Student: The target is a helix-turn-helix transcriptional regulator from Pseudoalteromonas: MNINKDLLGIISTSKGAASIVKRKLDKKGINSSIAAHKIGVNPSTLSRFFNGSDLSISLAAKLSHHFGFDVETLFNLEAQKKAHAAKKLNID

The starting binder is: DYEKFMDELIKIAEKYGPKKRRKLLMKVILKHMKKEFPGASKEELEEFGKIMLRMFLILREIEQPDTPEEKEKFKKKFRKVYKKIMKSLKEAVQ

Modelled complex:
């Protein structure tokens, strides 16, 4: 049953977890320096994530604990982004 | 009925943190699914309940609805997903 594939096409995004996290923090008025300090990571770690580095398990847990993101949802968004990027590489 | 179901899901998602939120959302979704498909197997309801929960949380994180206007837009957008899930469960039960 391929219901997930059709449904992901309706609501999926190529932007991934980083853009969603950044947008939520921006709506709350929390800049990345303040966010990094609050969750206990180096500002460069969070900056690299926002600029395309993969979401680590540790970072996902800290984002969930301090800002209420759902870990499984963050990784689902990451997977959608990676699948989208992979499909683009196969286009000739 | 859809509106009342969705208003309850949105209320839970706003009120609780990620661990408790997921658990409570799944309870509401399964109750709704059992009501709509009383003849469906437990396994079918759980499978489609997990799909419904996954799609709800994904779209909610993307749209991040805060204002009443944003919540109404979110419910309209999610209705397409909801209809496809319910149609697929209806076909699977037959």
């Amino acid at each position: 049953m391929n219901i997930n594939k059709d449904l992901l096409g309706i609501i999926s995004t190529s932007k991934g977890a980083a853009s969603i996290v950044k947008r939520k923090l921006d709506k709350k008025g929390i800049n990345s320096s303040i966010a990094a300090h609050k969750i206990g990571v180096n500002p460069s770690t969070l900056s690299r994530f926002f600029n395309g580095s993969d979401l680590s398990i540790s970072l996902a847990a800290k984002l969930s604990h301090h800002f209420g993101f759902d870990v499984e949802t963050l990784f689902n968004l990451e997977a959608q982004k990676k699948a989208h990027a992979a499909k683009k590489l196969n286009i000739d | 009925d859809y509106e009342k179901f969705m208003d309850e899901l949105i209320k839970i998602a706003e009120k609780y943190g990620p661990k408790k939120r997921r658990k409570l959302l799944m309870k509401v979704i399964l109750k709704h699914m059992k009501k709509e498909f009383p003849g469906a197997s437990k396994e079918e309801l759980e499978e489609f309940g997990k799909i419904m929960l996954r799609m709800f949380l994904i779209l909610r994180e993307i749209e991040q609805p805060d204002t009443p206007e944003e919540k109404e837009k979110f419910k309209k957008k999610f209705r397409k997903v909801y209809k496809k899930i319910m149609k697929s469960l209806k076909e699977a039960v037959q």

Tutor: All structures and effects on binding discussed here are computed, not measured.

Student: The first mutant combines F48Y and M55S in the binder's third helix. Phe48 rests on target Met1, and Met55 on target Leu7 and Leu8. What happens?

Tutor: The pair is predicted to strengthen binding and becomes the reference. Tyr48 meets target Ile3 and Leu7, while Ser55 only grazes Ile10 and Ile11. Binder Arg54 gains hydrogen bonds to target Asn76 and the Leu8 backbone, so a smaller residue at 55 may let the helix settle differently.

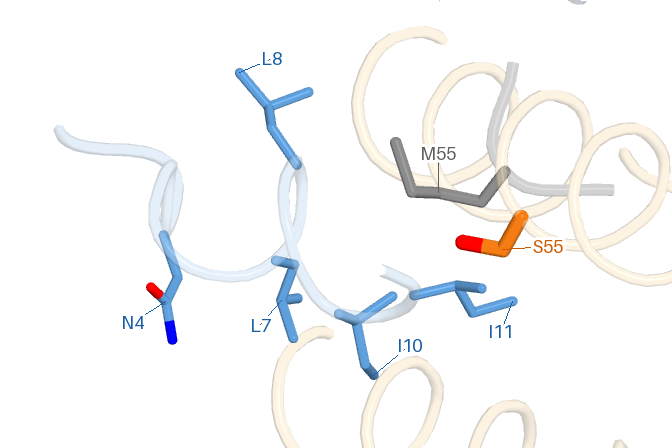
M55S near target Leu7, Leu8, Ile10 and Ile11, with the old side chain gray, the new one orange and target residues blue. The close-ups each come from a single predicted structure, whose polar contacts are dashed; some don't hold up in repeat predictions, and the text doesn't count them.

Student: What about R22K with K84A? Arg22, in the second helix, forms salt bridges with target Asp70 and Glu72. Lys84, in the fourth, lies against target Ile10.

Tutor: Predicted binding weakens, and no reliable bound arrangement emerges. Lysine keeps the charge but may not bridge both acids as arginine does, while alanine offers less packing surface.

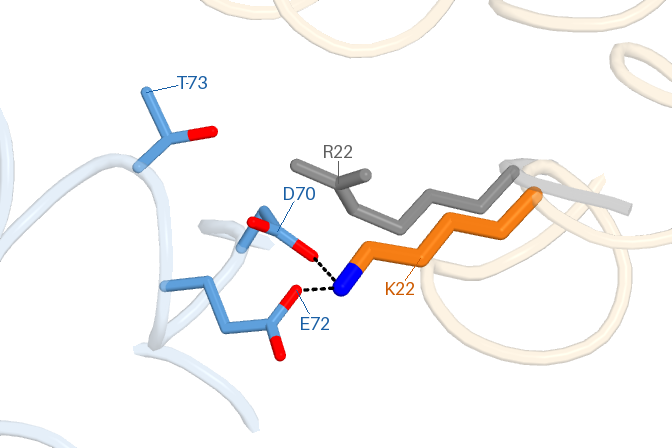
R22K beside target Asp70, Glu72 and Thr73.

Student: And Y48M with I62Q? Tyr48 contacts target Ile3 and Leu7. Ile62 packs against target Thr13, and its backbone hydrogen-bonds to target Arg23.

Tutor: This mutant is predicted to weaken binding greatly, leaving its placement uncertain. Glutamine could keep the backbone bond, so the trouble may be its polar side chain or the loss of the ring at 48.

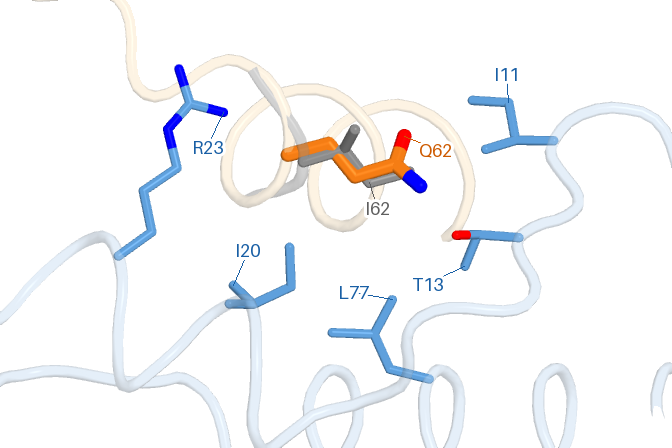
I62Q among target Ile11, Thr13, Arg23 and Leu77.

Student: Suppose we take E61Q and F78E. Glu61 leans on target Thr73, and Phe78 just brushes target Ile11.

Tutor: Expect much weaker binding, with no dependable model of the complex. Phe78 may support the binder's own core, where a charge would be costly, though losing the acid at 61 could also matter.

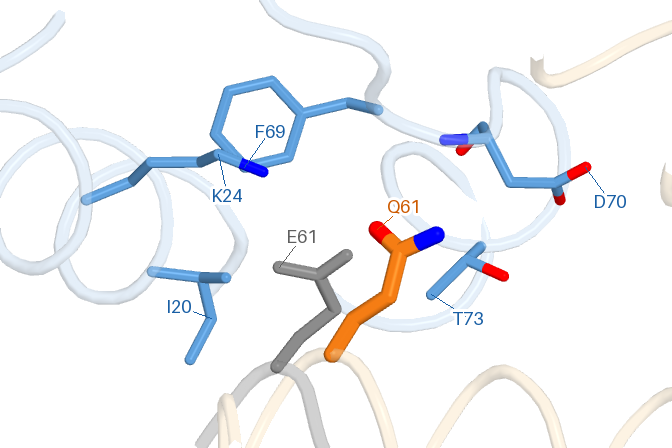
E61Q near target Lys24, Asp70 and Thr73.

Student: How about E47D and E61R? Glu47 touches target Ile3, and Glu61 still rests on target Thr73.

Tutor: They are predicted to weaken binding sharply, and the docking is unresolved. Both mutants at 61 remove a negative charge near target Lys24, which suggests the acid is useful, but each carries a second mutation.

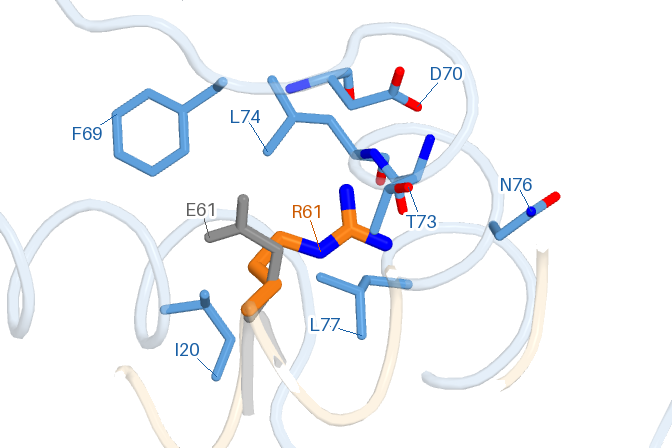
E61R, overlaid on the reference's pose, near target Phe69, Asp70 and Thr73.

Student: Next is M52F with K84I. Met52 has no lasting target contact, and Lys84 lies against target Ile10.

Tutor: Binding is predicted to strengthen, so both mutations carry forward. Ile84 packs against target Ile3, Asp6 and Leu7, and a branched hydrocarbon plausibly suits that largely nonpolar patch better than lysine. Phe52 makes no regular target contact but could help within the binder.

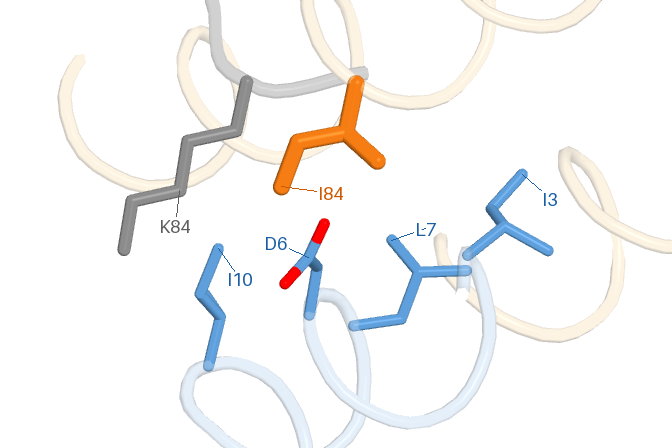
K84I beside target Ile3, Asp6, Leu7 and Ile10.

Student: What do R22V and S55M do? Arg22 pairs with target Asp70 and Glu72, while Ser55 skims target Leu7 and Ile11.

Tutor: The prediction is far weaker binding, without a trustworthy pose. Valine cannot form salt bridges. The starting binder docks with Met55, so I suspect R22V more, although the added bulk may contribute.

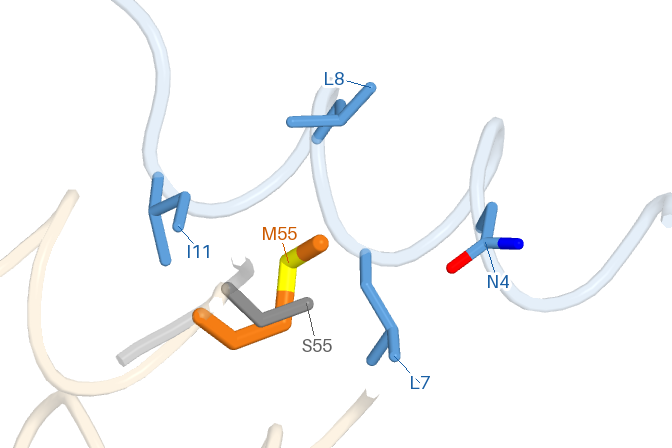
S55M near target Leu7, Leu8 and Ile11.

Student: Now R22M, I58R and V81I. Arg22 holds those same acids, Ile58 contacts target Ile11 and Asn76, and Val81 sits on target Leu7 and Ile10.

Tutor: Together they are predicted to weaken binding severely, and the binder finds no convincing position. Removing the salt bridges and pushing a charge toward target Ile11 are both plausible causes. V81I cannot be judged separately.

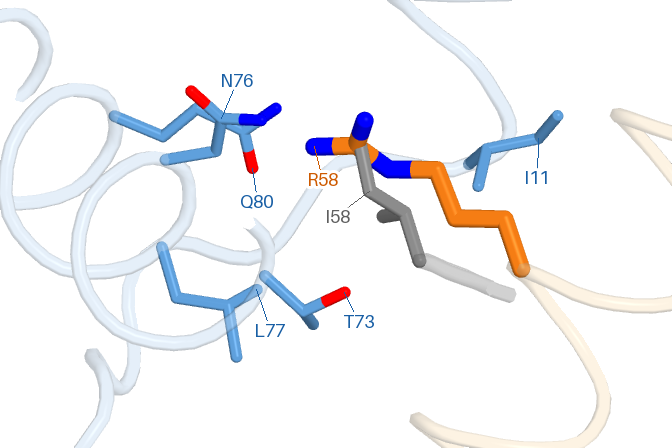
I58R among target Ile11, Asn76 and Leu77.

Student: And R21E with L57F? Arg21 hydrogen-bonds to the backbone of target Gly68, and Leu57 lightly touches target Asp70 and Thr73.

Tutor: That combination is predicted to weaken binding. Phe57 packs against Asp70 and Thr73, but Glu21 has no stable contact, and binder Pro18 loses target Phe69. Glutamate cannot donate a hydrogen bond to a backbone carbonyl, which may outweigh the added packing.

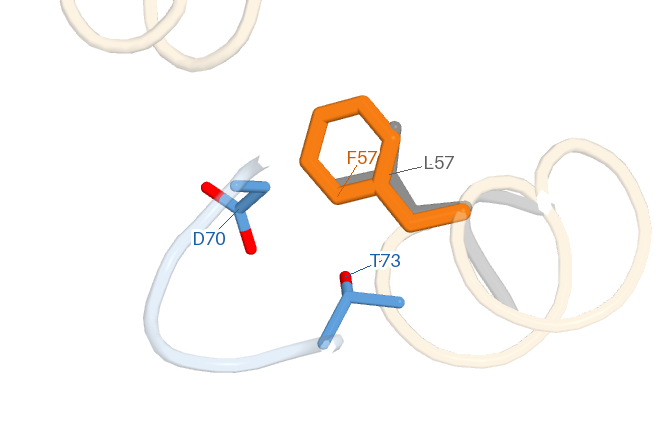
L57F beside target Asp70 and Thr73.

Student: What of R60S and E63M? Arg60 sits close to target Lys24, also positive, and Glu63 grazes target Arg23.

Tutor: These are predicted to strengthen binding, giving a new reference. Ser60 has no persistent target contact, Met63 still only grazes Arg23, and binder Gln64 loses a hydrogen bond to that arginine. Relief of charge repulsion is the likeliest explanation.

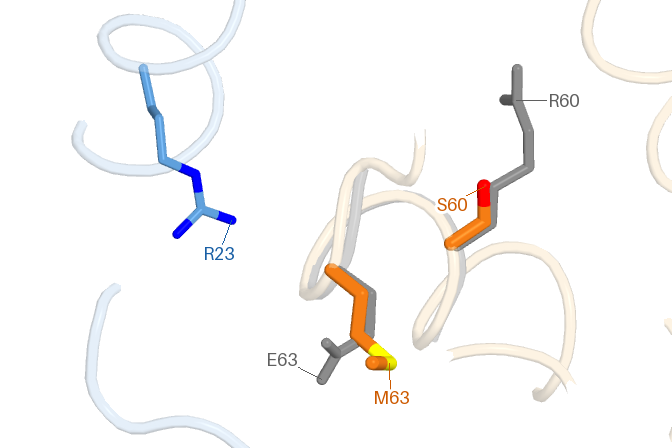
E63M and R60S, shown with target Arg23.

Student: Consider P18Y and I85L. Pro18 nestles against target Gly68 and Phe69, and Ile85 against target Ile3 and Leu7.

Tutor: Weaker binding is predicted. Tyr18 lies on target Asp70 and Val71 instead, Leu85 keeps only Ile3, and binder Arg22 loses its packing on target Glu72. Compact proline may fit that target loop better.

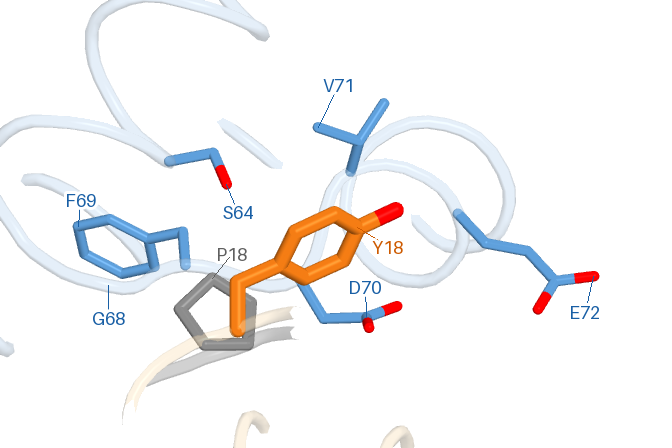
P18Y near target Gly68, Phe69, Asp70 and Val71.

Student: How do E44Q, I58L and S88M fare? Glu44 has no regular target contact, Ile58 touches target Ile11 and Asn76, and Ser88 touches target Ile3.

Tutor: The trio is predicted to strengthen binding and becomes the reference. Leu58 keeps Ile11 and trades polar Asn76 for target Leu77, probably a better hydrophobic match. Met88 offers Ile3 a nonpolar side chain, binder Ser55 now packs on Ile11, and Gln44 stays out of steady contact.

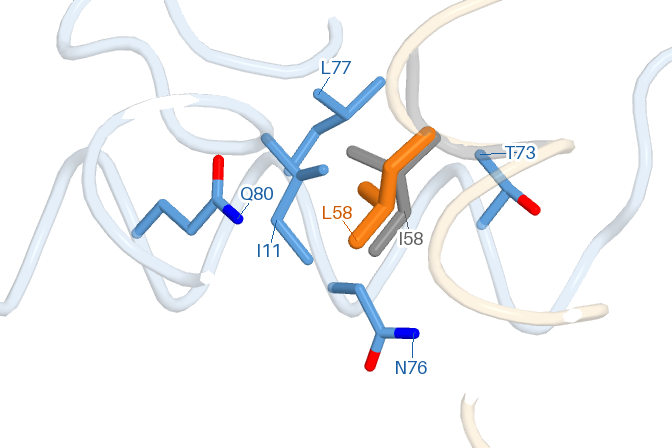
I58L among target Ile11, Asn76 and Leu77.

Student: What about R54F with I84M? Arg54 now barely reaches target Asn76, and Ile84 rests on target Asp6 and Leu7.

Tutor: Here predicted binding weakens greatly. Yet Phe54 contacts target Met1, Ile3, Ile11 and Asn76, and Met84 keeps the same partners. Binder Ile62 loses Ile11, but the contacts don't readily explain so large a drop.

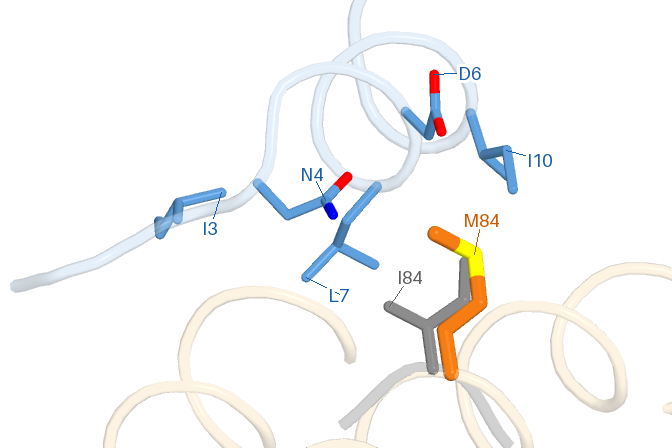
I84M near target Asp6, Leu7 and Ile10.

Student: And L57K with L58I? Leu57 brushes target Asp70 and Thr73, while Leu58 packs against target Ile11 and Leu77.

Tutor: They are predicted to weaken binding substantially, even though Lys57 forms a salt bridge with Asp70. Ile58 returns from Leu77 to Asn76, consistent with leucine fitting better. Binder Pro18 and Arg22 also lose packing, so Lys57 may disturb that neighbouring site.

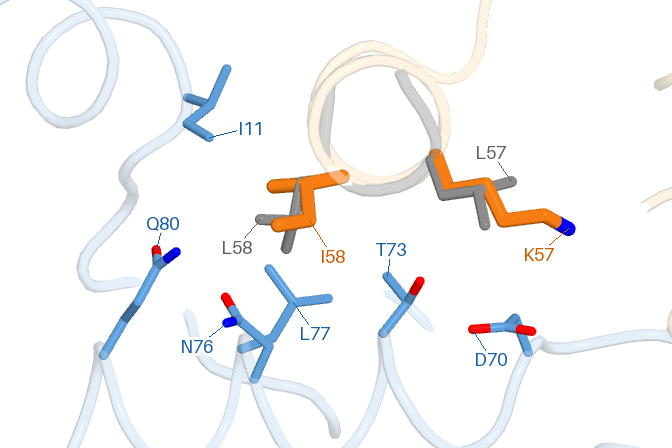
L58I and L57K near target Ile11, Asp70, Asn76 and Leu77.

Student: Take L58V, I62F and I85V. Leu58 and Ile62 share target Ile11 and Leu77. Ile62 also meets target Ser12, Thr13 and Arg23, and Ile85 touches target Leu7.

Tutor: A large weakening of binding is predicted, with no credible pose. The valines may leave gaps, while phenylalanine may crowd a site that fits isoleucine.

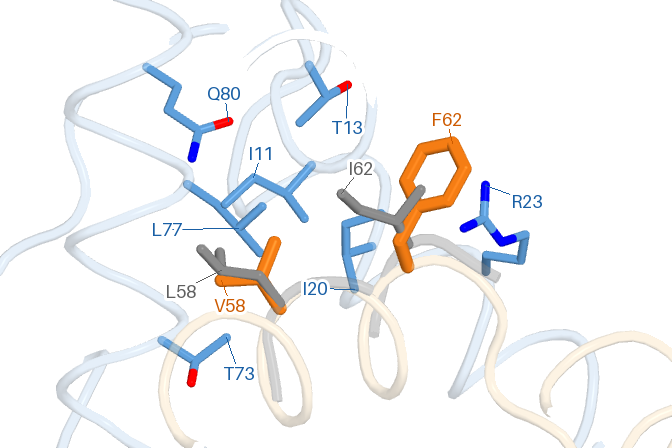
I62F and L58V among target Ile11, Thr13, Arg23 and Leu77.

Student: What happens with Q64L and E70D? Gln64, in a binder loop, hydrogen-bonds to target Arg23 and the Ile20 backbone, packs against Arg23 and Lys24, and bonds through its own backbone to Lys27. Binder Glu70 grazes that Lys27.

Tutor: This pair is predicted to weaken binding markedly. Leu64 retains the packing but loses the hydrogen bonds, while binder Asp70 grazes Lys27 as before. That points to glutamine's amide as the important loss.

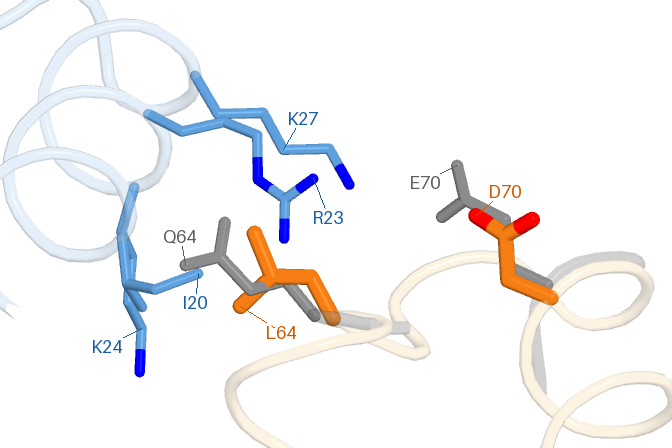
Q64L and E70D near target Ile20, Arg23, Lys24 and Lys27.

Student: And P18L with I85V? Pro18 sits on target Gly68 and Phe69, and Ile85 on target Leu7.

Tutor: Binding is predicted to be much weaker. Val85 still reaches Leu7, but Leu18 trades Gly68 for target Asp70, and binder Arg22 loses its packing on target Glu72. This echoes P18Y, although both mutants also alter position 85.

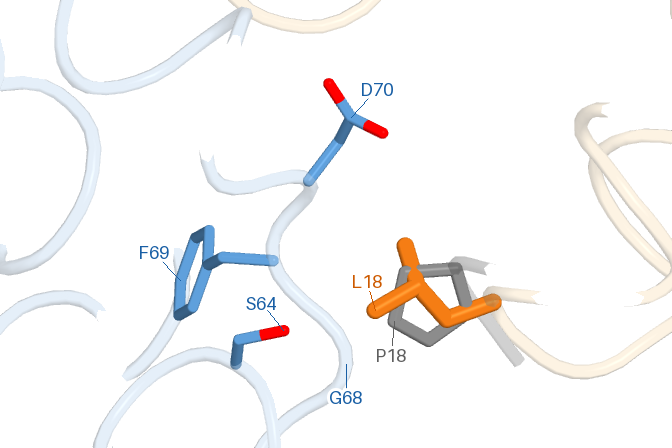
P18L beside target Gly68, Phe69 and Asp70.

Student: What about R21Y and L59M? Arg21 bonds to the backbone of target Gly68, and Leu59 lightly touches target Ile10.

Tutor: The mutations are predicted to weaken binding heavily, and the complex cannot be modelled with confidence. As with R21E, losing arginine's hydrogen bond may be responsible, but Met59 could contribute.

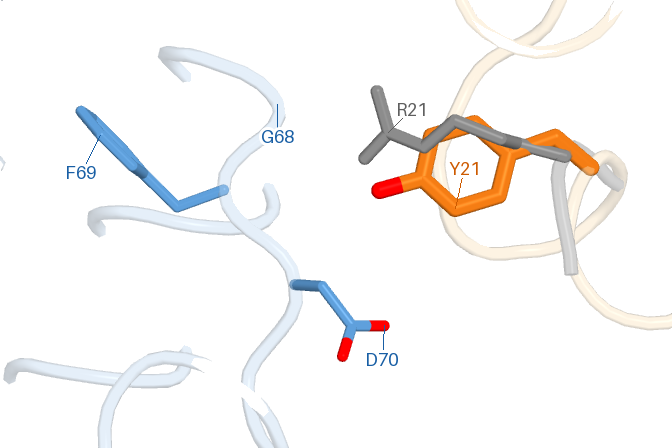
R21Y near target Gly68, Phe69 and Asp70.

Student: Which design comes out best?

Tutor: The reference carrying E44Q, F48Y, M52F, M55S, I58L, R60S, E63M, K84I and S88M. It has a confidently modelled interface and is predicted to bind far more strongly than the start: DYEKFMDELIKIAEKYGPKKRRKLLMKVILKHMKKEFPGASKEQLEEYGKIFLRSFLLLSEIMQPDTPEEKEKFKKKFRKVYKIIMKMLKEAVQ

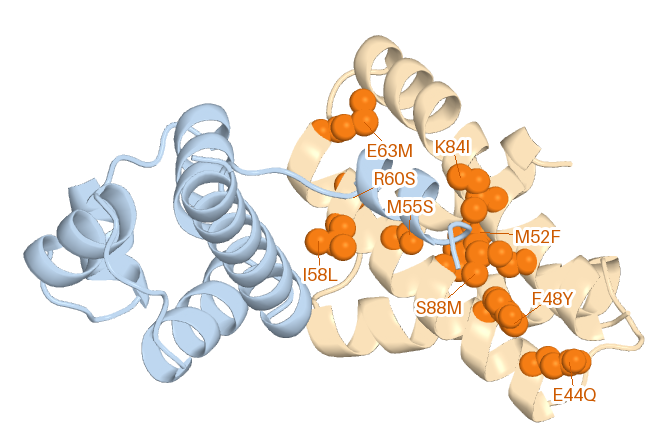
The final complex, with the target pale blue, the binder pale orange and side chains that differ from the start as orange spheres.

Student: So what does this target want from a binder?

Tutor: The mutations come in groups, so individual preferences are inferences. The predictions favor aliphatic side chains on the target's hydrophobic surface: binder Leu58 and Ile62 against Ile11 and Leu77, and binder Val81, Ile84, Ile85 and Met88 along Ile3, Leu7 and Ile10. A small serine suits position 55.

At the target's Gly68 to Glu72 stretch, they favor a compact Pro18, Arg21 for the backbone hydrogen bond and Arg22 for the two acids. Toward the target's basic helix, they favor Gln64 for hydrogen bonding, with binder Glu61 and Asp66 pairing with target Lys24 and Lys27.

They argue against positive charge at 60 or 61, a charge at 58, a polar or aromatic residue at 62, bulk at 18, and replacing Arg21, Arg22 or Gln64. Extra contacts alone, like those of Phe54 or Lys57, do not ensure stronger predicted binding.